# Shaping a minibinder against a Streptomyces MmcQ-like protein

The target is an MmcQ-like protein from Streptomyces. Its binding site combines arginine-bearing strands with loops that carry tryptophans and small polar residues.

Target sequence: MADAEVPLDVLTHLRAVCLSLPDAYEEPAWTGVRWRVRTRTFAHVYRTDLTRSDSPSARAIATEGLTTTLTFRSHGEEFEALTNAGAPFFRVSWGANVVGMRLGADTDTDMDTDTDWSEVAELLTESYCVQAPKRLAAQVMGQVTALPGK

Starting minibinder, 93 residues: PTEAFLKMQKKDLKDFKKLKKKFKKYLKMPSGEIDDDKFEDDLEDYLLILENYQPDFNEENLREKAEISKIVRKLLKRLPQFSEYTELLDKFN

Computed backbone of the complex, before any changes:
Amino acid sequence: MADAEVPLDVLTHLRAVCLSLPDAYEEPAWTGVRWRVRTRTFAHVYRTDLTRSDSPSARAIATEGLTTTLTFRSHGEEFEALTNAGAPFFRVSWGANVVGMRLGADTDTDMDTDTDWSEVAELLTESYCVQAPKRLAAQVMGQVTALPGK
Amino acid sequence: PTEAFLKMQKKDLKDFKKLKKKFKKYLKMPSGEIDDDKFEDDLEDYLLILENYQPDFNEENLREKAEISKIVRKLLKRLPQFSEYTELLDKFN
Repeated sequence: MADAEVPLDVLTHLRAVCLSLPDAYEEPAWTGVRWRVRTRTFAHVYRTDLTRSDSPSARAIATEGLTTTLTFRSHGEEFEALTNAGAPFFRVSWGANVVGMRLGADTDTDMDTDTDWSEVAELLTESYCVQAPKRLAAQVMGQVTALPGK
Repeated sequence: PTEAFLKMQKKDLKDFKKLKKKFKKYLKMPSGEIDDDKFEDDLEDYLLILENYQPDFNEENLREKAEISKIVRKLLKRLPQFSEYTELLDKFN
């Protein structure tokens, strides 16, 4: 497989968000890196050729070559809103309640390639709360109001 | 092909063989005992490998891919909550 590494600056941002969440842990995946709580994945980052995706929305936002892609969980109306919102979001071709999001490590383009890391932090925190037991999700809500990012 | 590309193909083979073992274990389990969360992660891993796979020079990888896909297809017939993956998997054959 062409193993294009996820850029270090992307990993640094994602680690700061994901590993600040209670009992969250990082796990290498066969492609990219995954963050889990208990048995459930709430974030997965990898690079893939979105021009080869079976999903029309994924192909619409594909970059040349490999695209750095974050996937996370959502549900109900929020899932529908995100997957229909257009760039940087897309529907993955294979998952229920899984939202894809293009991440840009390259700031040289003025198009929708810039990553809003504050938005990513909010989305991943919400994904964690969807996947985690209620007690842990409630703890996260309390921590967000008390201290920045820790 | 470069030395780095050949090393990547060997890494892909090792990953395919490990993933094949996981899917064989699922195949031996009753469907109700399969952990859906873990199975979906393993299935996602396989599909992402297929999306990124450069199948131009390694016949052993192609044979492993065919074997894994056969096992996964059997599992998908038993796990209707994942049935939408069947069509996607067919496109990588």

Every structure and outcome here is computed, and none rests on a binding measurement. All edits are in the binder, and each mutant is compared with the current lead, the best design so far.

## The middle of binder helix 2

What happens on changing leucine 48, which lies against target Thr31 and Tyr46, to phenylalanine?

Result: Predicted binding is about the same, and the edit is not kept. The ring also reaches target His44 and Trp94, but the binder shifts and loses packing elsewhere, which may cancel the gain.

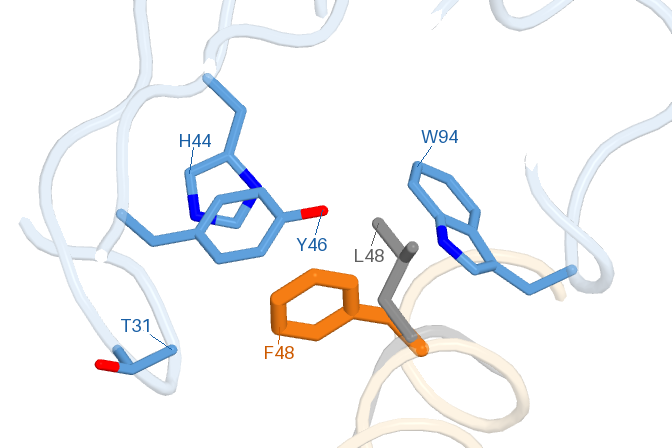
Leucine 48 (gray, overlaid on the new pose) to phenylalanine (orange), with target Thr31, His44, Tyr46 and Trp94 in blue. Throughout, dashed lines are the polar contacts of just the one model drawn; a bond that most other predictions lack is treated as absent in the text.

What about aspartate 41 to glutamate with aspartate 45 to arginine? Both aspartates form salt bridges with target Arg34; Asp41 also pairs with target Arg36, and Asp45 touches target Trp30.

Result: The pair is predicted to weaken binding. The mutant cannot be placed reliably, so its contacts are unknown, though an arginine near target Arg34 may be repelled.

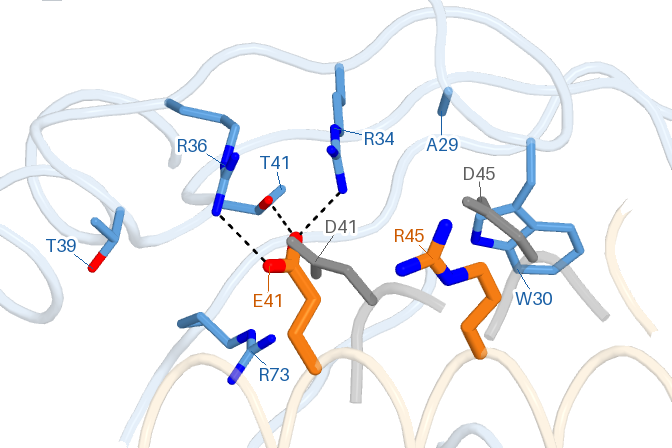
Aspartate 41 to glutamate and aspartate 45 to arginine, near target Trp30, Arg34 and Arg36.

How does glutamate 40 to aspartate fare alongside aspartate 45 to proline? Binder Glu40 has no steady partner, while Asp45 meets target Trp30 and Arg34.

Result: The combination is computed to be unfavorable and yields no dependable pose. Proline probably disturbs helix 2, although neither edit is tested alone.

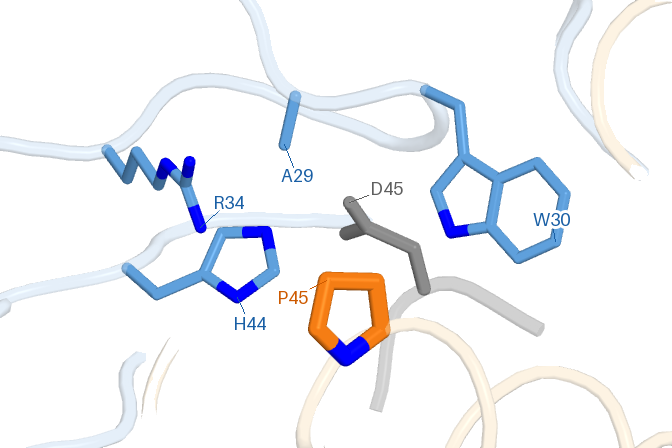
Aspartate 45 to proline, near target Trp30 and Arg34.

Does aspartate 45 to glutamate, a longer acid beside the same target Trp30 and Arg34, make a difference?

Result: The edit is predicted to be harmless but no help, and is left out. Hydrogen bonds to target Trp30 replace the Arg34 salt bridge, apparently an even trade.

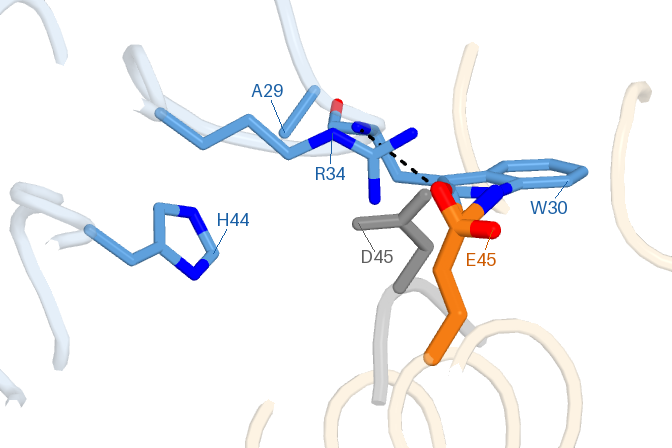
Aspartate 45 to glutamate, beside target Trp30 and Arg34.

What comes of changing tyrosine 53, which has no steady target contact, to alanine?

Result: The modelled interface holds level, and the starting design remains the current lead. Alanine grazes target Arg52, and the ring seems to contribute little in this pose.

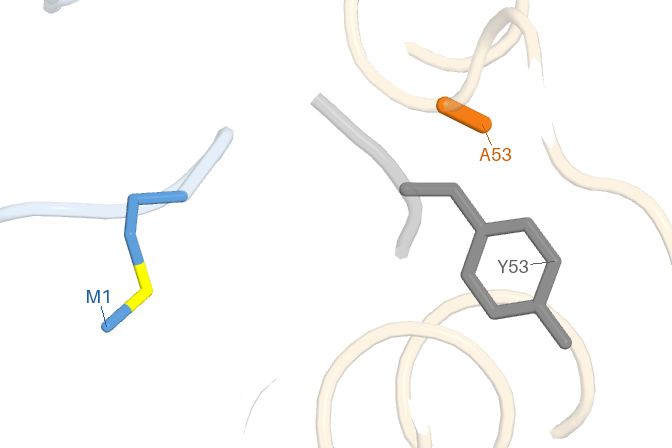
Tyrosine 53 to alanine, with target Met1.

What follows from aspartate 41 to glutamine with glutamate 44 to tyrosine? Binder Asp41 engages target Arg34, Arg36 and Thr41, and Glu44 rests on target Trp94.

Result: This mutant is expected to be a much weaker binder, and its placement is uncertain. Removing acids that face an arginine-rich surface is a plausible cause, but the edits cannot be separated.

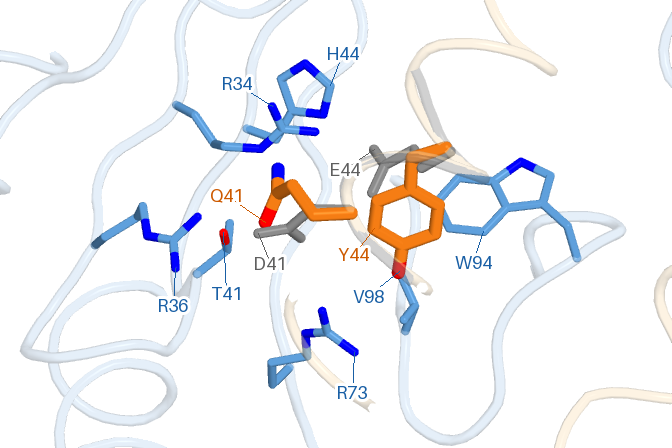
Aspartate 41 to glutamine and glutamate 44 to tyrosine, overlaid on the earlier pose near target Arg34, Arg36, Arg73 and Trp94.

And aspartate 45 to proline with leucine 48 to aspartate? The first residue contacts target Trp30 and Arg34, the second target Thr31 and Tyr46.

Result: The modelled interface deteriorates sharply, leaving no trustworthy pose. A distorted helix and a charge in a nonpolar packing site could both contribute.

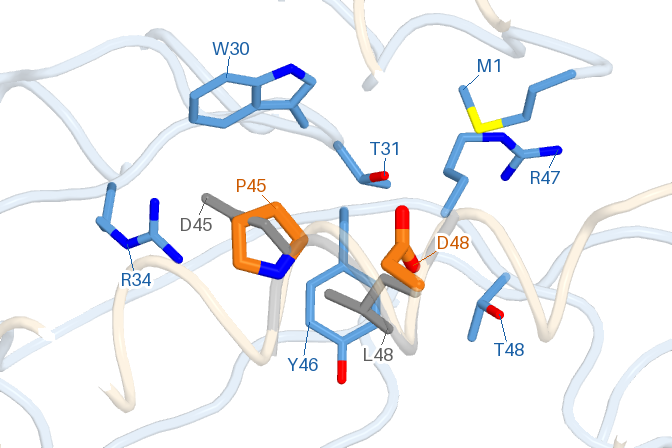
Aspartate 45 to proline and leucine 48 to aspartate, overlaid on the earlier pose near target Trp30, Thr31, Arg34 and Tyr46.

## Helix 2 and the target's loops

What does leucine 48 to phenylalanine do together with glutamate 51 to aspartate? Binder Leu48 touches target Thr31 and Tyr46, while Glu51 only brushes target Thr48, Arg52 and Ser53.

Result: The modelled interface improves, and both edits enter the current lead. In a shifted pose, Phe48 contacts target Trp30, Thr31, His44, Tyr46 and Trp94, while Asp51 hydrogen-bonds to target Ser93 and touches Trp94. Since phenylalanine alone makes little difference, the shorter acid probably matters, by itself or in concert with the ring.

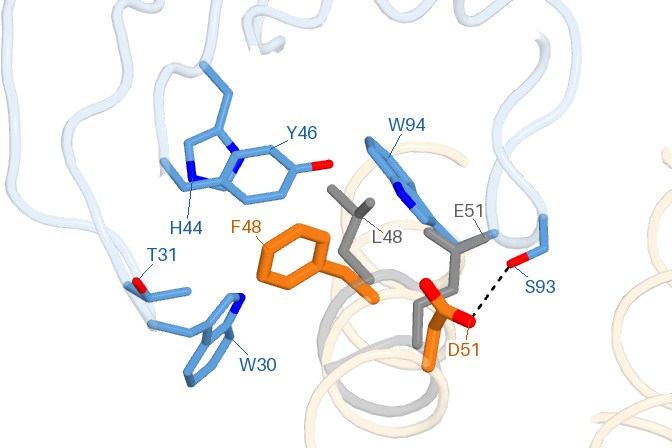
Leucine 48 to phenylalanine and glutamate 51 to aspartate, with the old binder overlaid on the new pose near target Tyr46, Ser93 and Trp94.

How about aspartate 45 to leucine, where the acid still touches target Trp30 and pairs with Arg34?

Result: This edit is predicted to strengthen binding greatly and is carried forward. Leucine gives up the salt bridge and lies against target Trp30. Binder Lys11 gains packing and Asp15 a hydrogen bond with that tryptophan, and binder Asp51 bonds to target Ser53. A nonpolar side chain that favors a helix likely suits the indole ring better than either acid does.

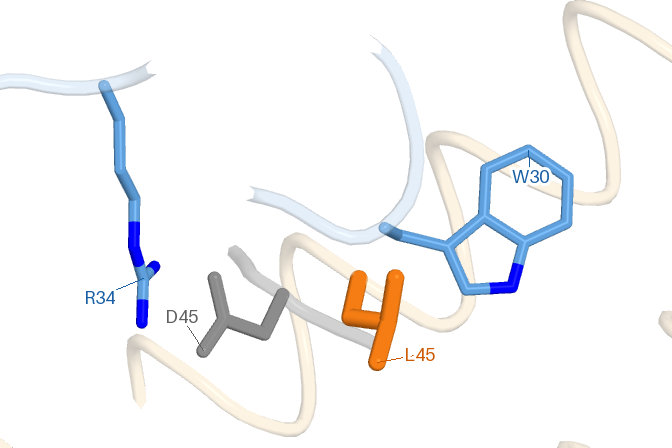
Aspartate 45 to leucine, with target Trp30 and Arg34.

What is the effect of isoleucine 49 to glutamate, at another contact with target Trp30?

Result: The edit is computed to be highly unfavorable. Glutamate scarcely reaches the ring, and binder Lys11 loses its contact there too, suggesting that this spot needs nonpolar cover.

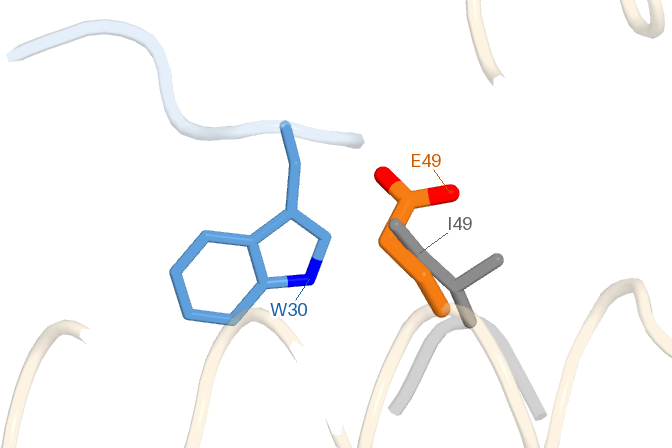
Isoleucine 49 to glutamate, beside target Trp30.

How do aspartate 37 to arginine and aspartate 51 to leucine fare together? Binder Asp37 bonds to target Thr39 and pairs with Arg40; Asp51 hydrogen-bonds to target Ser53 and the Asp54 backbone.

Result: A much weaker binder is expected, so the current lead stands. Arg37 puts positive charge beside target Arg40, and Leu51 touches target Trp94 but cannot make the hydrogen bonds. Either could outweigh the new salt bridge from binder Glu40 to target Arg40.

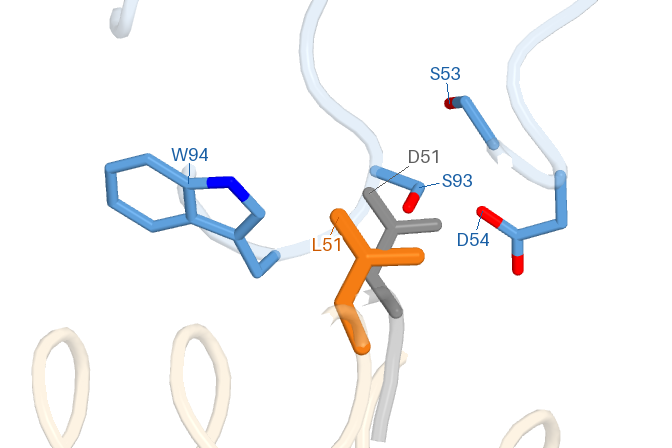
Aspartate 51 to leucine, among target Ser53, Asp54, Ser93 and Trp94.

## Around target Trp30 and the interface rim

What happens with aspartate 12 to isoleucine, where the helix 1 acid only skims target Trp30?

Result: The edit is predicted to be helpful and joins the current lead. Isoleucine settles against the tryptophan, probably extending the nonpolar cover from binder Leu45 and Ile49. Binder Leu88 also gains contact with target Ser93.

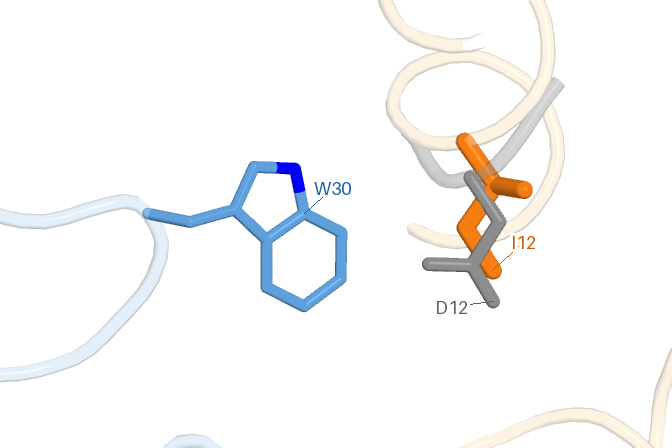
Aspartate 12 to isoleucine, beside target Trp30.

What about aspartate 56 to isoleucine, at a salt bridge with target Arg52?

Result: Predicted binding hardly moves, and the aspartate stays. Isoleucine finds no lasting partner, which suggests that this salt bridge is dispensable.

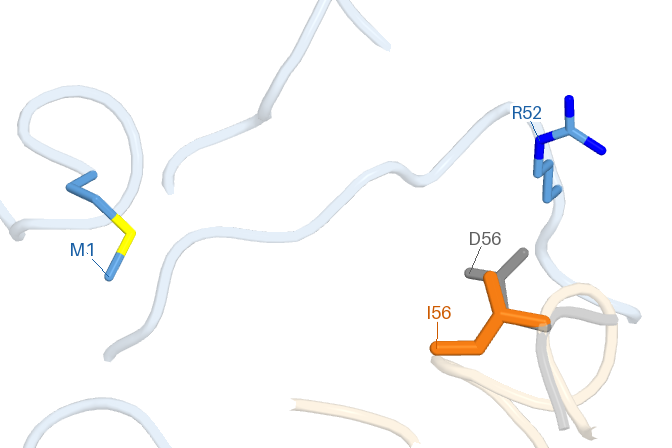
Aspartate 56 to isoleucine, with target Met1 and Arg52.

What do phenylalanine 5 to aspartate and aspartate 15 to alanine do? Binder Phe5 has no steady target contact, while Asp15 touches and hydrogen-bonds to target Trp30.

Result: The pair is computed to be favorable, and both edits are kept. Asp5 also lacks a steady contact, while Ala15 touches the tryptophan without the hydrogen bond. Less charge beside the ring may help, but the contacts do not settle which edit is responsible.

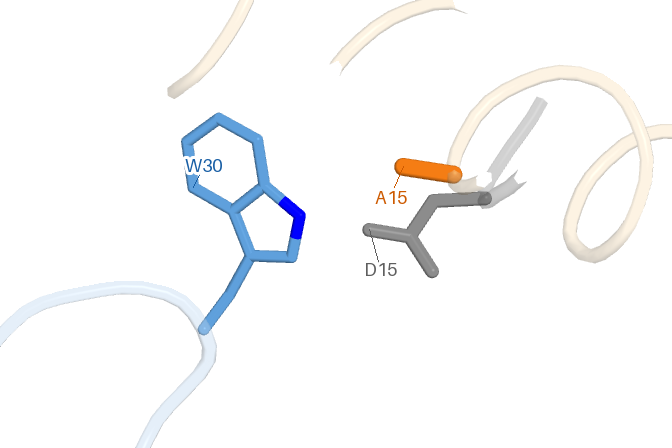
Aspartate 15 to alanine, beside target Trp30.

How does phenylalanine 48 to tryptophan fare among target Trp30, Thr31, Tyr46 and Trp94?

Result: The modelled interface is about as good as before, so phenylalanine remains. Tryptophan keeps the same neighbors and adds a hydrogen bond to target Tyr46, but the smaller ring seems sufficient.

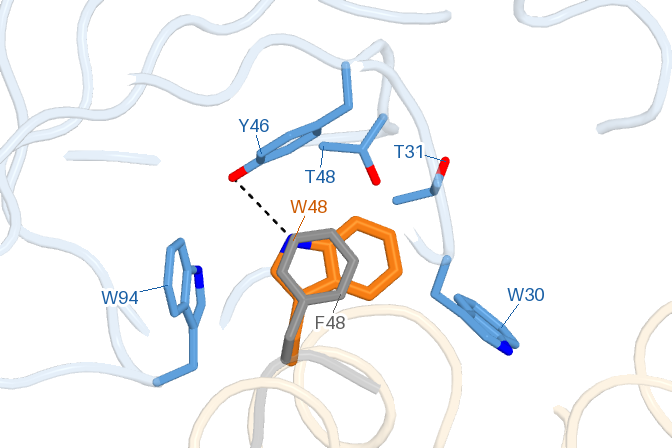
Phenylalanine 48 to tryptophan, among target Trp30, Thr31, Tyr46 and Trp94.

## The whole interface

The best design overall: PTEADLKMQKKILKAFKKLKKKFKKYLKMPSGEIDDDKFEDDLELYLFILDNYQPDFNEENLREKAEISKIVRKLLKRLPQFSEYTELLDKFN

It carries Asp5, Ile12, Ala15, Leu45, Phe48 and Asp51. Its interface is modelled with confidence, and it is expected to be a much stronger binder than the starting design.

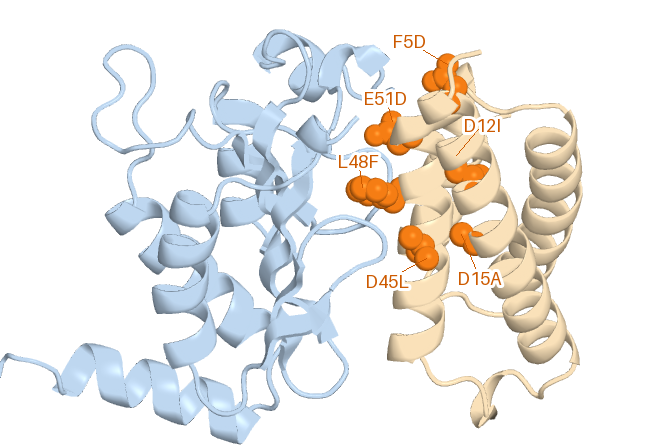
The final complex, with the target pale blue, the binder pale orange and side chains that differ from the start as orange spheres.

The predictions favor a nonpolar surround for target Trp30, supplied by binder Leu45, Ile49 and Ile12, with Ala15 alongside. They also favor a large hydrophobic residue at binder position 48, near target Tyr46 and Trp94, though extra bulk alone brings no gain.

Around this core, the favored designs keep acids facing polar partners. Binder Asp37, Asp41 and Glu44 pair with target Arg40, Arg34 and Arg73, respectively, and the short Asp51 bonds to target Ser53 and the Asp54 backbone. The evidence for these acids comes from paired edits, so their individual worth is less certain.

The predictions argue against glutamate at binder position 49 and, again from paired edits, against proline within helix 2, aspartate at 48, and arginine at 37 or 45, opposite the target's own arginines.